Tuning a minibinder, mutant by mutant

The target is an archaeal 16S rRNA aminocarboxypropyltransferase.

Target sequence: MDLLIYHANQCDPKKCTGRKLARFGIARLTHRISDLRGYLILSPFSERALSPADRYSCRGLAALDCSWAEAERVFERIHANTRALPFLLAANPVNFGRPFRLSTAEALAAALFILGEREQASLVLSKFSWGHTFFELNREPLEEYAAAKDSAEVVRIQSEYI

Starting binder: MRFSERQRQIIMRALRQVGILAKAHSKQASEIYEMAKRGADPEEIIRKLEELVEDIGEENEVPVGMLERLLRKLRQ

Modelled complex:
């Protein structure tokens, strides 16, 4: 799948997983809101959980690597097609074990896994020493989410983990 | 009484995750995992879970929080 990262502000270059993915040619960075058009956008505030049913309804997958205020401006300017990731535990060092506190790379990899792009999900996290731990930690929920029929089933599955 | 197969699977998944999250206590977590797998007495499993929470300590919020949520589900 095509991977796009909207980057509106500077982050610490050593800690920005999105910049690392772009450096390896795995994802493309953009500063232009208009480039998000047609992408499925990962947002923790979407009322709709990502599910396998979304695989055929998008051109690609996008993450917003920006401040909260900047994300709000994005949504004011475009009619965004958004999904929230279901309950998953972070493996990145900053938020190790925390629910929902995924890095950009973890968010993209989880979404790819749920959408059936397992080889690409593995490639994304292969660039991080802690990346393998994300799949180990979330093995059961990721397999169940990836086997779900739709968003409603993903929501039912996640209730068993919360 | 015995835990159901579903309850045993929930215990086993949580303890596998705790073993990853609290490496220093992975042996204790594995012991409880195996107790659930073989269908050990629920009172013994709950006692061992409570001991693990105490041994990990509240400063390690994530695995302790997971175990406390697990205990609430098992006590219903």
């Amino acid at each position: 799948m095509d991977l796009l990262i909207y980057h509106a502000n500077q982050c610490d270059p050593k800690k920005c997983t999105g910049r690392k993915l772009a450096r390896f040619g795995i994802a493309r960075l953009t500063h232009r809101i208009s480039d998000l058009r047609g992408y499925l956008i990962l947002s923790p505030f979407s009322e709709r959980a990502l599910s396998p049913a979304d695989r055929y309804s998008c051109r690609g997958l996008a993450a917003l690597d920006c401040s909260w205020a900047e994300a709000e401006r994005v949504f004011e300017r475009i009619h965004a097609n958004t999904r929230a990731l279901p309950f998953l535990l972070a493996a990145n060092p900053v938020n190790f074990g925390r629910p929902f506190r995924l890095s950009t790379a973890e968010a993209l990899a989880a979404a790819l896994f749920i959408l059936g792009e397992r080889e690409q999900a593995s490639l994304v996290l292969s660039k991080f020493s802690w990346g393998h731990t994300f799949f180990e930690l979330n093995r059961e929920p990721l397999e169940e989410y990836a086997a779900a029929k739709d968003s409603a089933e993903v929501v039912r599955i996640q209730s068993e983990y919360i | 009484m015995r835990f159901s197969e579903r309850q045993r699977q929930i215990i086993m998944r949580a303890l596998r995750q705790v073993g990853i999250l609290a490496k220093a206590h992975s042996k204790q977590a594995s012991e409880i995992y195996e107790m659930a797998k073989r269908g050990a007495d629920p009172e013994e499993i709950i006692r061992k879970l409570e001991e693990l929470v105490e041994d990990i300590g509240e400063e390690n919020e994530v695995p302790v929080g997971m175990l406390e949520r697990l205990l609430r589900k098992l006590r219903q």

Every structure and verdict here reflects how a prediction model sees the interface, and none comes from an experiment.

What do R6N, Q17M and R69W do together? On binder helix 1, R6 forms a salt bridge with target E160, and Q17 hydrogen-bonds to the backbone of target L137. On helix 4, R69 grazes target I162.

Prediction: The modelled interface deteriorates sharply, and the binder has no reliable placement. Lost polar contacts may be responsible, but no single mutation can be blamed. The starting binder remains the working design.

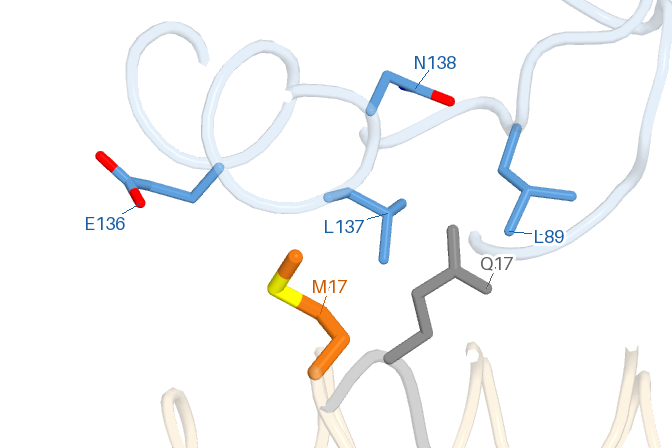
Q17M, with the old side chain gray, the new one orange, and target L89, E136, L137 and N138 blue. The close-ups each come from a single predicted structure, whose polar contacts are dashed; the description keeps to bonds found in a majority of the models.

What about Q17I alone, replacing the glutamine that rests on target L137 and bonds to its backbone?

Prediction: Predicted binding is greatly reduced, with no clear docking position. Neither isoleucine nor methionine can reproduce an amide's hydrogen bond, which suggests that this bond matters.

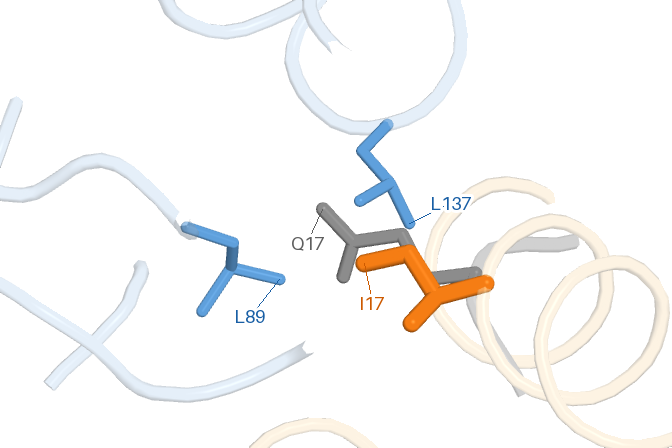
Q17I beside target L89 and L137.

How does helix 1 respond to R13A, R16Y and L21Y? Binder R13 pairs with target E144 and contacts E140 and Y161. Binder R16 pairs with target E140, and L21 lies against target F96 and L137.

Prediction: The mutant is computed to be highly unfavorable and cannot be placed with confidence. Removing both arginines from an acidic surface is one plausible cause.

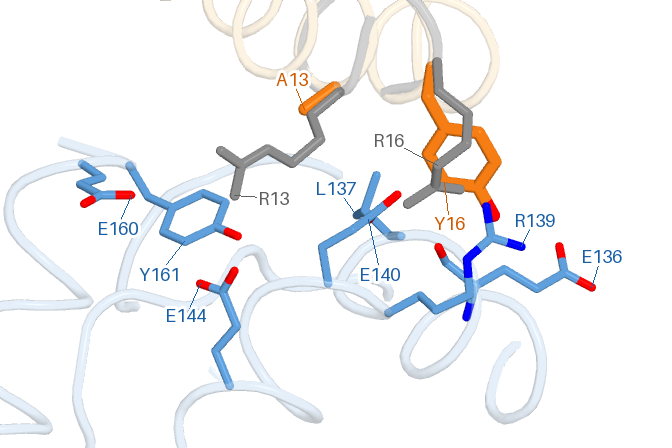
R16Y and R13A, laid onto the earlier pose, near target E136, E140, E144 and Y161.

What follows from S30A and V62P? Binder S30, in helix 2, has no lasting target contact, while V62, in helix 4, leans on target loop residues G97 and R98.

Prediction: Predicted binding is improved, and this becomes the working design. Binder P62 touches target G97, as L21 now does, while A30 stays uninvolved. Proline may stiffen this part of the binder, or alanine may steady its helix.

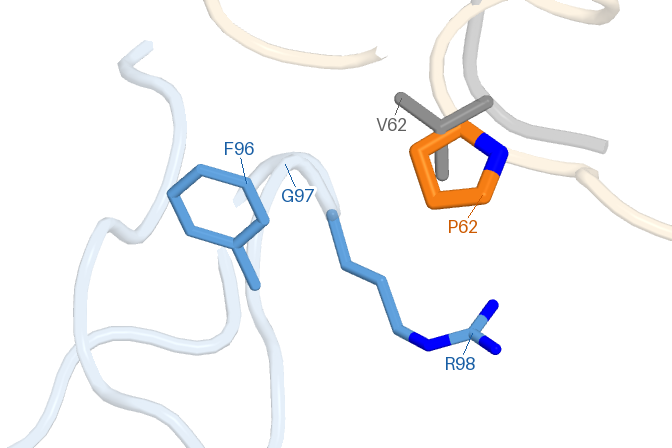
V62P beside target F96, G97 and R98.

How do R13Y, P62L and R69V fare? Binder R13 now forms salt bridges with target E144 and E160, P62 meets target G97, and R69 skims target F87, P99 and I162.

Prediction: This mutant is far inferior by the score. No dependable arrangement emerges, perhaps because positive charges and the rigid proline disappear together.

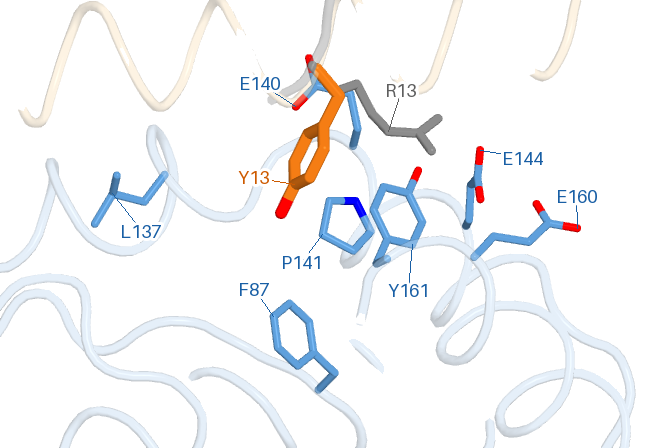
R13Y among target E140, E144, E160 and Y161.

Does K27S matter? This lysine in binder helix 2 has no regular partner on the target.

Prediction: Predicted binding is essentially unchanged. Serine finds no partner either, as expected away from the interface, and the working design keeps K27.

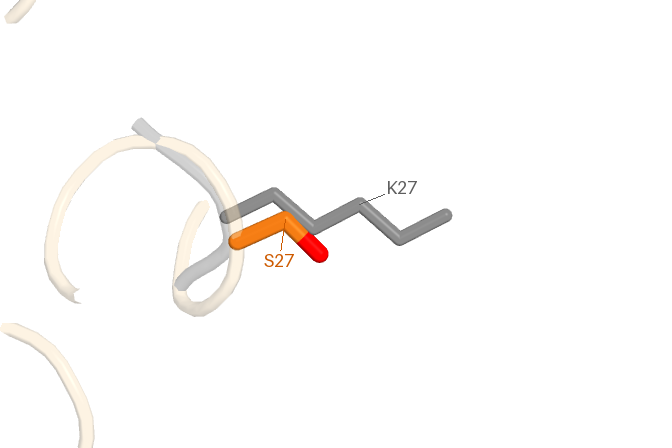
K27S, with no target residue near enough to draw.

What happens with A14R and H25Y? Neither binder A14, in helix 1, nor H25, in a loop, consistently touches the target.

Prediction: The pair is predicted to destabilize the complex severely. The binder's position becomes uncertain, and the contacts offer no explanation.

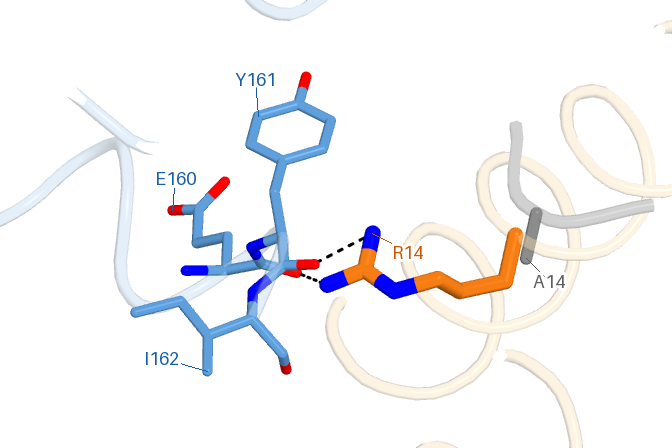
A14R near target E160, Y161 and I162.

And if A14R comes with R13Q and E43D? Binder R13 holds its salt bridges and hydrogen-bonds to target Y161, while A14 and helix 3's E43 lack stable target contacts.

Prediction: The modelled interface improves, and all three mutations are carried forward. Binder Q13 gives up the salt bridges but still lies against target E140 and Y161. Binder R14 rests on target Y161 and hydrogen-bonds to the backbone of E160 and Y161. This new grip on the target's C-terminal end may outweigh the loss.

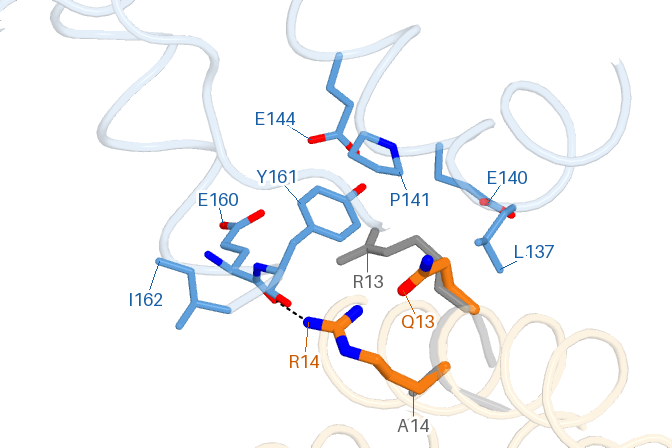
R13Q and A14R with target E140, E144, E160 and Y161.

What does V53I do, at a site in binder helix 3 with no persistent target contact?

Prediction: It is computed to be favorable and is kept. Isoleucine gains no contact that would explain this, though its extra carbon might improve packing within the binder.

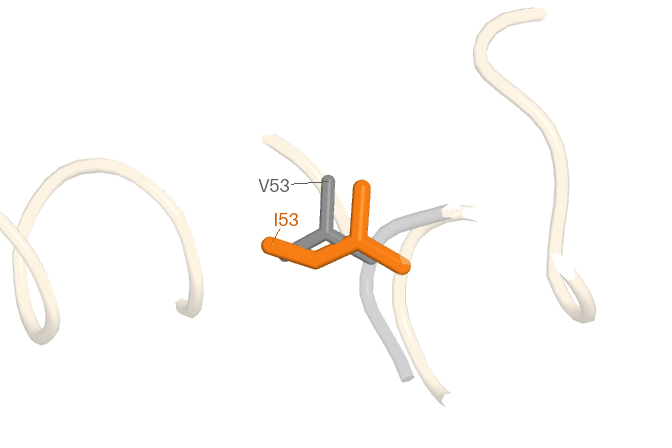
V53I, with no target residue close enough to show.

How about M66V, in binder helix 4, where methionine only brushes target L89?

Prediction: The mutant is superior by the score and becomes the working design. Valine also just brushes L89, but binder I10 now meets target Y161, and P62 reaches target F96. The shorter side chain may let the binder settle closer.

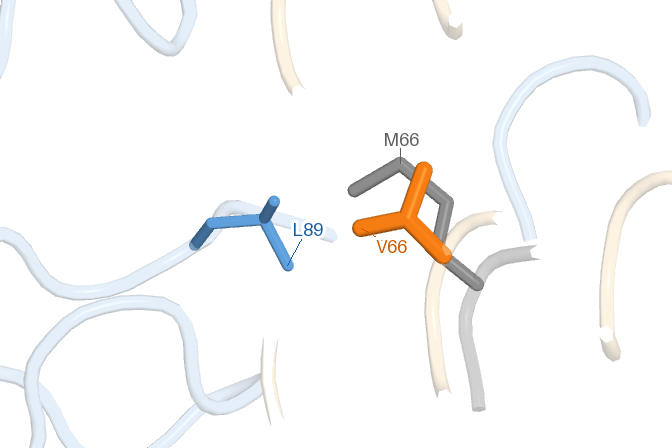
M66V beside target L89.

What does H25Y do by itself, in a binder loop that has no steady hold on the target?

Prediction: Predicted binding is drastically reduced, leaving no trustworthy placement. H25Y could therefore account for the earlier result alongside A14R. Target contacts do not say why; the histidine may support the loop's shape.

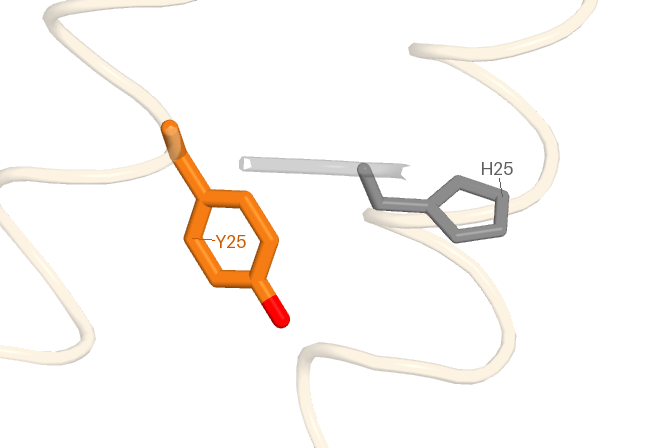
H25Y laid onto the earlier pose, with no target residue in drawing range.

What comes of R6P, L21I and E61D? Binder R6 pairs with target E144 and E160, L21 nestles against target F96, G97 and L137, and E61 pairs with target R98.

Prediction: The modelled interface deteriorates. Binder D61 keeps its salt bridge, but P6 has none. Binder I21 and P62 lose target F96, and I10 loses target Y161. Lost charge, a proline in helix 1 and altered branching could each contribute.

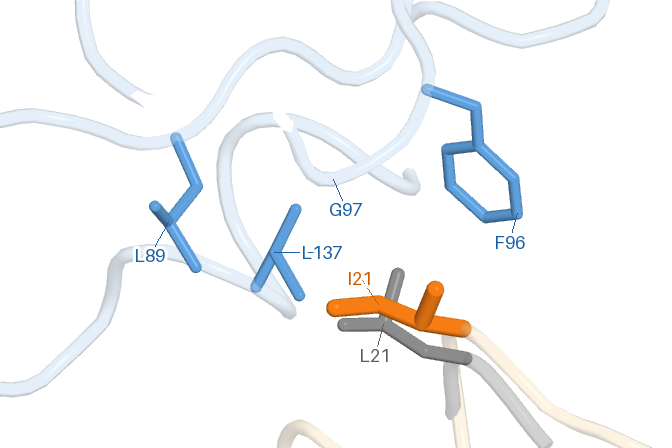
L21I with target L89, F96, G97 and L137.

Where do I10V and R69E lead? Binder I10 sits against target E160 and Y161, and R69 against target I162.

Prediction: Together they are computed to be strongly unfavorable. Binder V10 loses its hold, E69 hardly reaches target I162, and P62 leaves target F96. Valine may be too short, and glutamate may be repelled by the target's acidic C-terminal end.

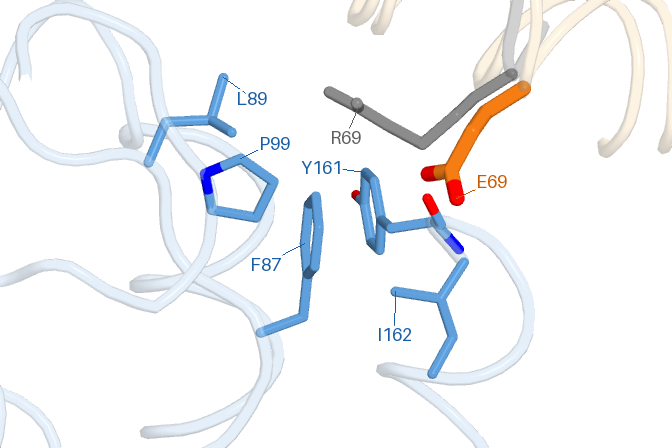
R69E near target F87, P99, Y161 and I162.

What is the effect of R16W? Binder R16 forms a salt bridge with target E140 and bonds to the backbone of E136, but also sits near the target's positively charged R139.

Prediction: The mutation is predicted to destabilize the complex. Tryptophan retains the backbone bond, but the salt bridge goes and binder I10 slips off target Y161. Pairing with E140 seems worth more than relief from the nearby like charge.

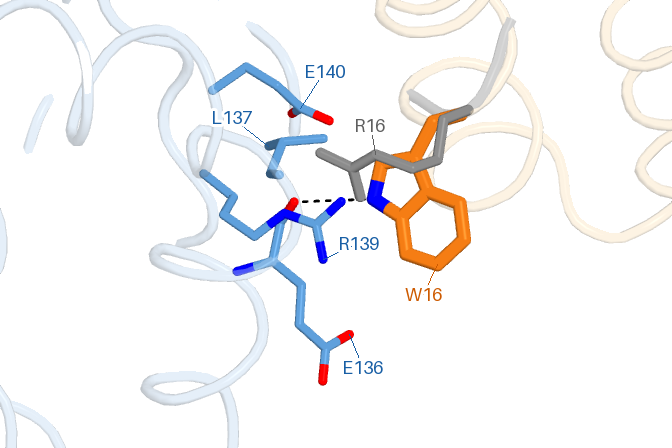
R16W beside target E136, L137, R139 and E140.

How do R16Q and L21D play out? They replace the binder's partner for target E140 and the leucine facing target F96, G97 and L137.

Prediction: By the score, this mutant is far inferior, and no convincing complex forms. Aspartate probably suits that nonpolar patch poorly, and glutamine cannot make a salt bridge.

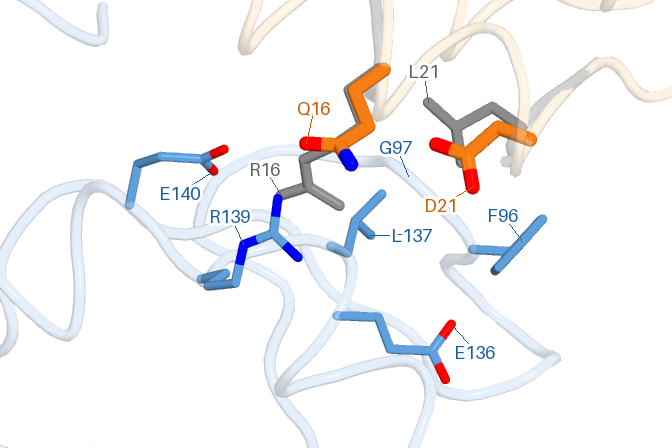
R16Q and L21D, laid onto the earlier pose, near target F96, G97, L137 and E140.

What if L21T is combined with Q13H? Binder L21 covers that same patch, while Q13 lies against target E140 and Y161.

Prediction: Predicted binding is much reduced. Binder H13 gains a hydrogen bond to target E140 and touches P141, and Q17 reaches target L89. However, T21 keeps only target F96, which binder P62 loses. Poorer coverage of the patch may outweigh the added contacts.

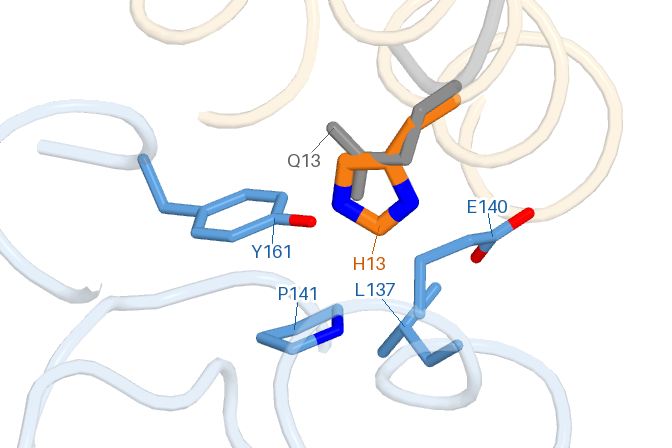
Q13H with target L137, E140, P141 and Y161.

What does R14K change? Binder R14 rests on target Y161 and bonds to the backbone of E160 and Y161.

Prediction: It is predicted to stabilize the complex and is kept. Lysine preserves the packing and backbone bond at target Y161 but drops the bond to E160. The contacts do not explain the gain, though a slimmer tip may fit more easily.

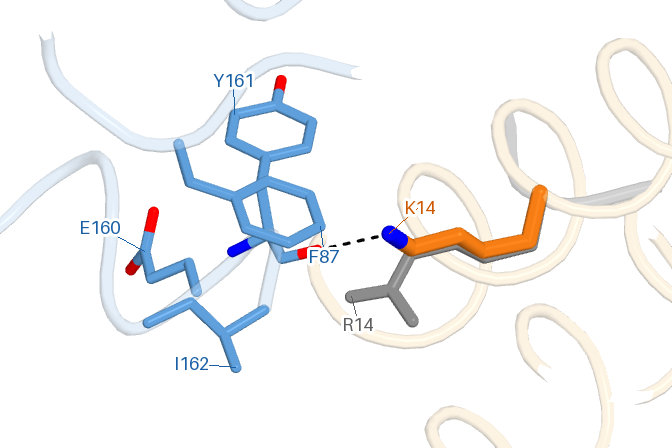
R14K near target F87, E160, Y161 and I162.

The best design carries R13Q, A14K, S30A, E43D, V53I, V62P and M66V. It is far superior to the start by the score, and its interface is predicted with confidence.

Final binder: MRFSERQRQIIMQKLRQVGILAKAHSKQAAEIYEMAKRGADPDEIIRKLEELIEDIGEENEPPVGVLERLLRKLRQ

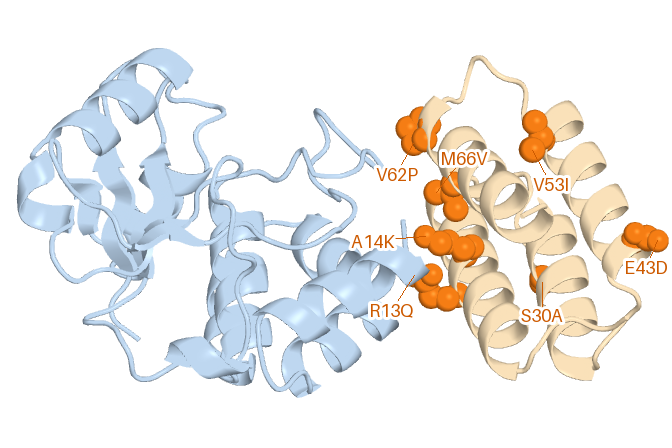
The final complex, with the target pale blue, the binder pale orange and side chains that differ from the start as orange spheres.

Against this target, the predictions favor a first helix with positive charge facing the glutamates: binder R6 for target E144 and E160, and R16 for target E140. Around target Y161, they favor a nonpolar I10, a neutral Q13 and a long basic side chain at binder position 14, with lysine ahead of arginine. Around target L137, they favor binder Q17 for its hydrogen bond to the backbone, along with nonpolar I20 and L21.

On helix 4, the favored design sets P62 against target F96 and G97, acidic E61 against target R98, and a compact V66 near target L89. Basic R69 and K73 meet the target's C-terminal end. Binder I20 and K73 are never varied, so their roles rest on modelled contacts alone.

The clearest things to avoid in the binder are isoleucine at 17, tryptophan at 16 and tyrosine at 25, each predicted to be unfavorable by itself. The predictions also lean against replacing R6, I10, L21 or R69, although that evidence comes only from combined mutations.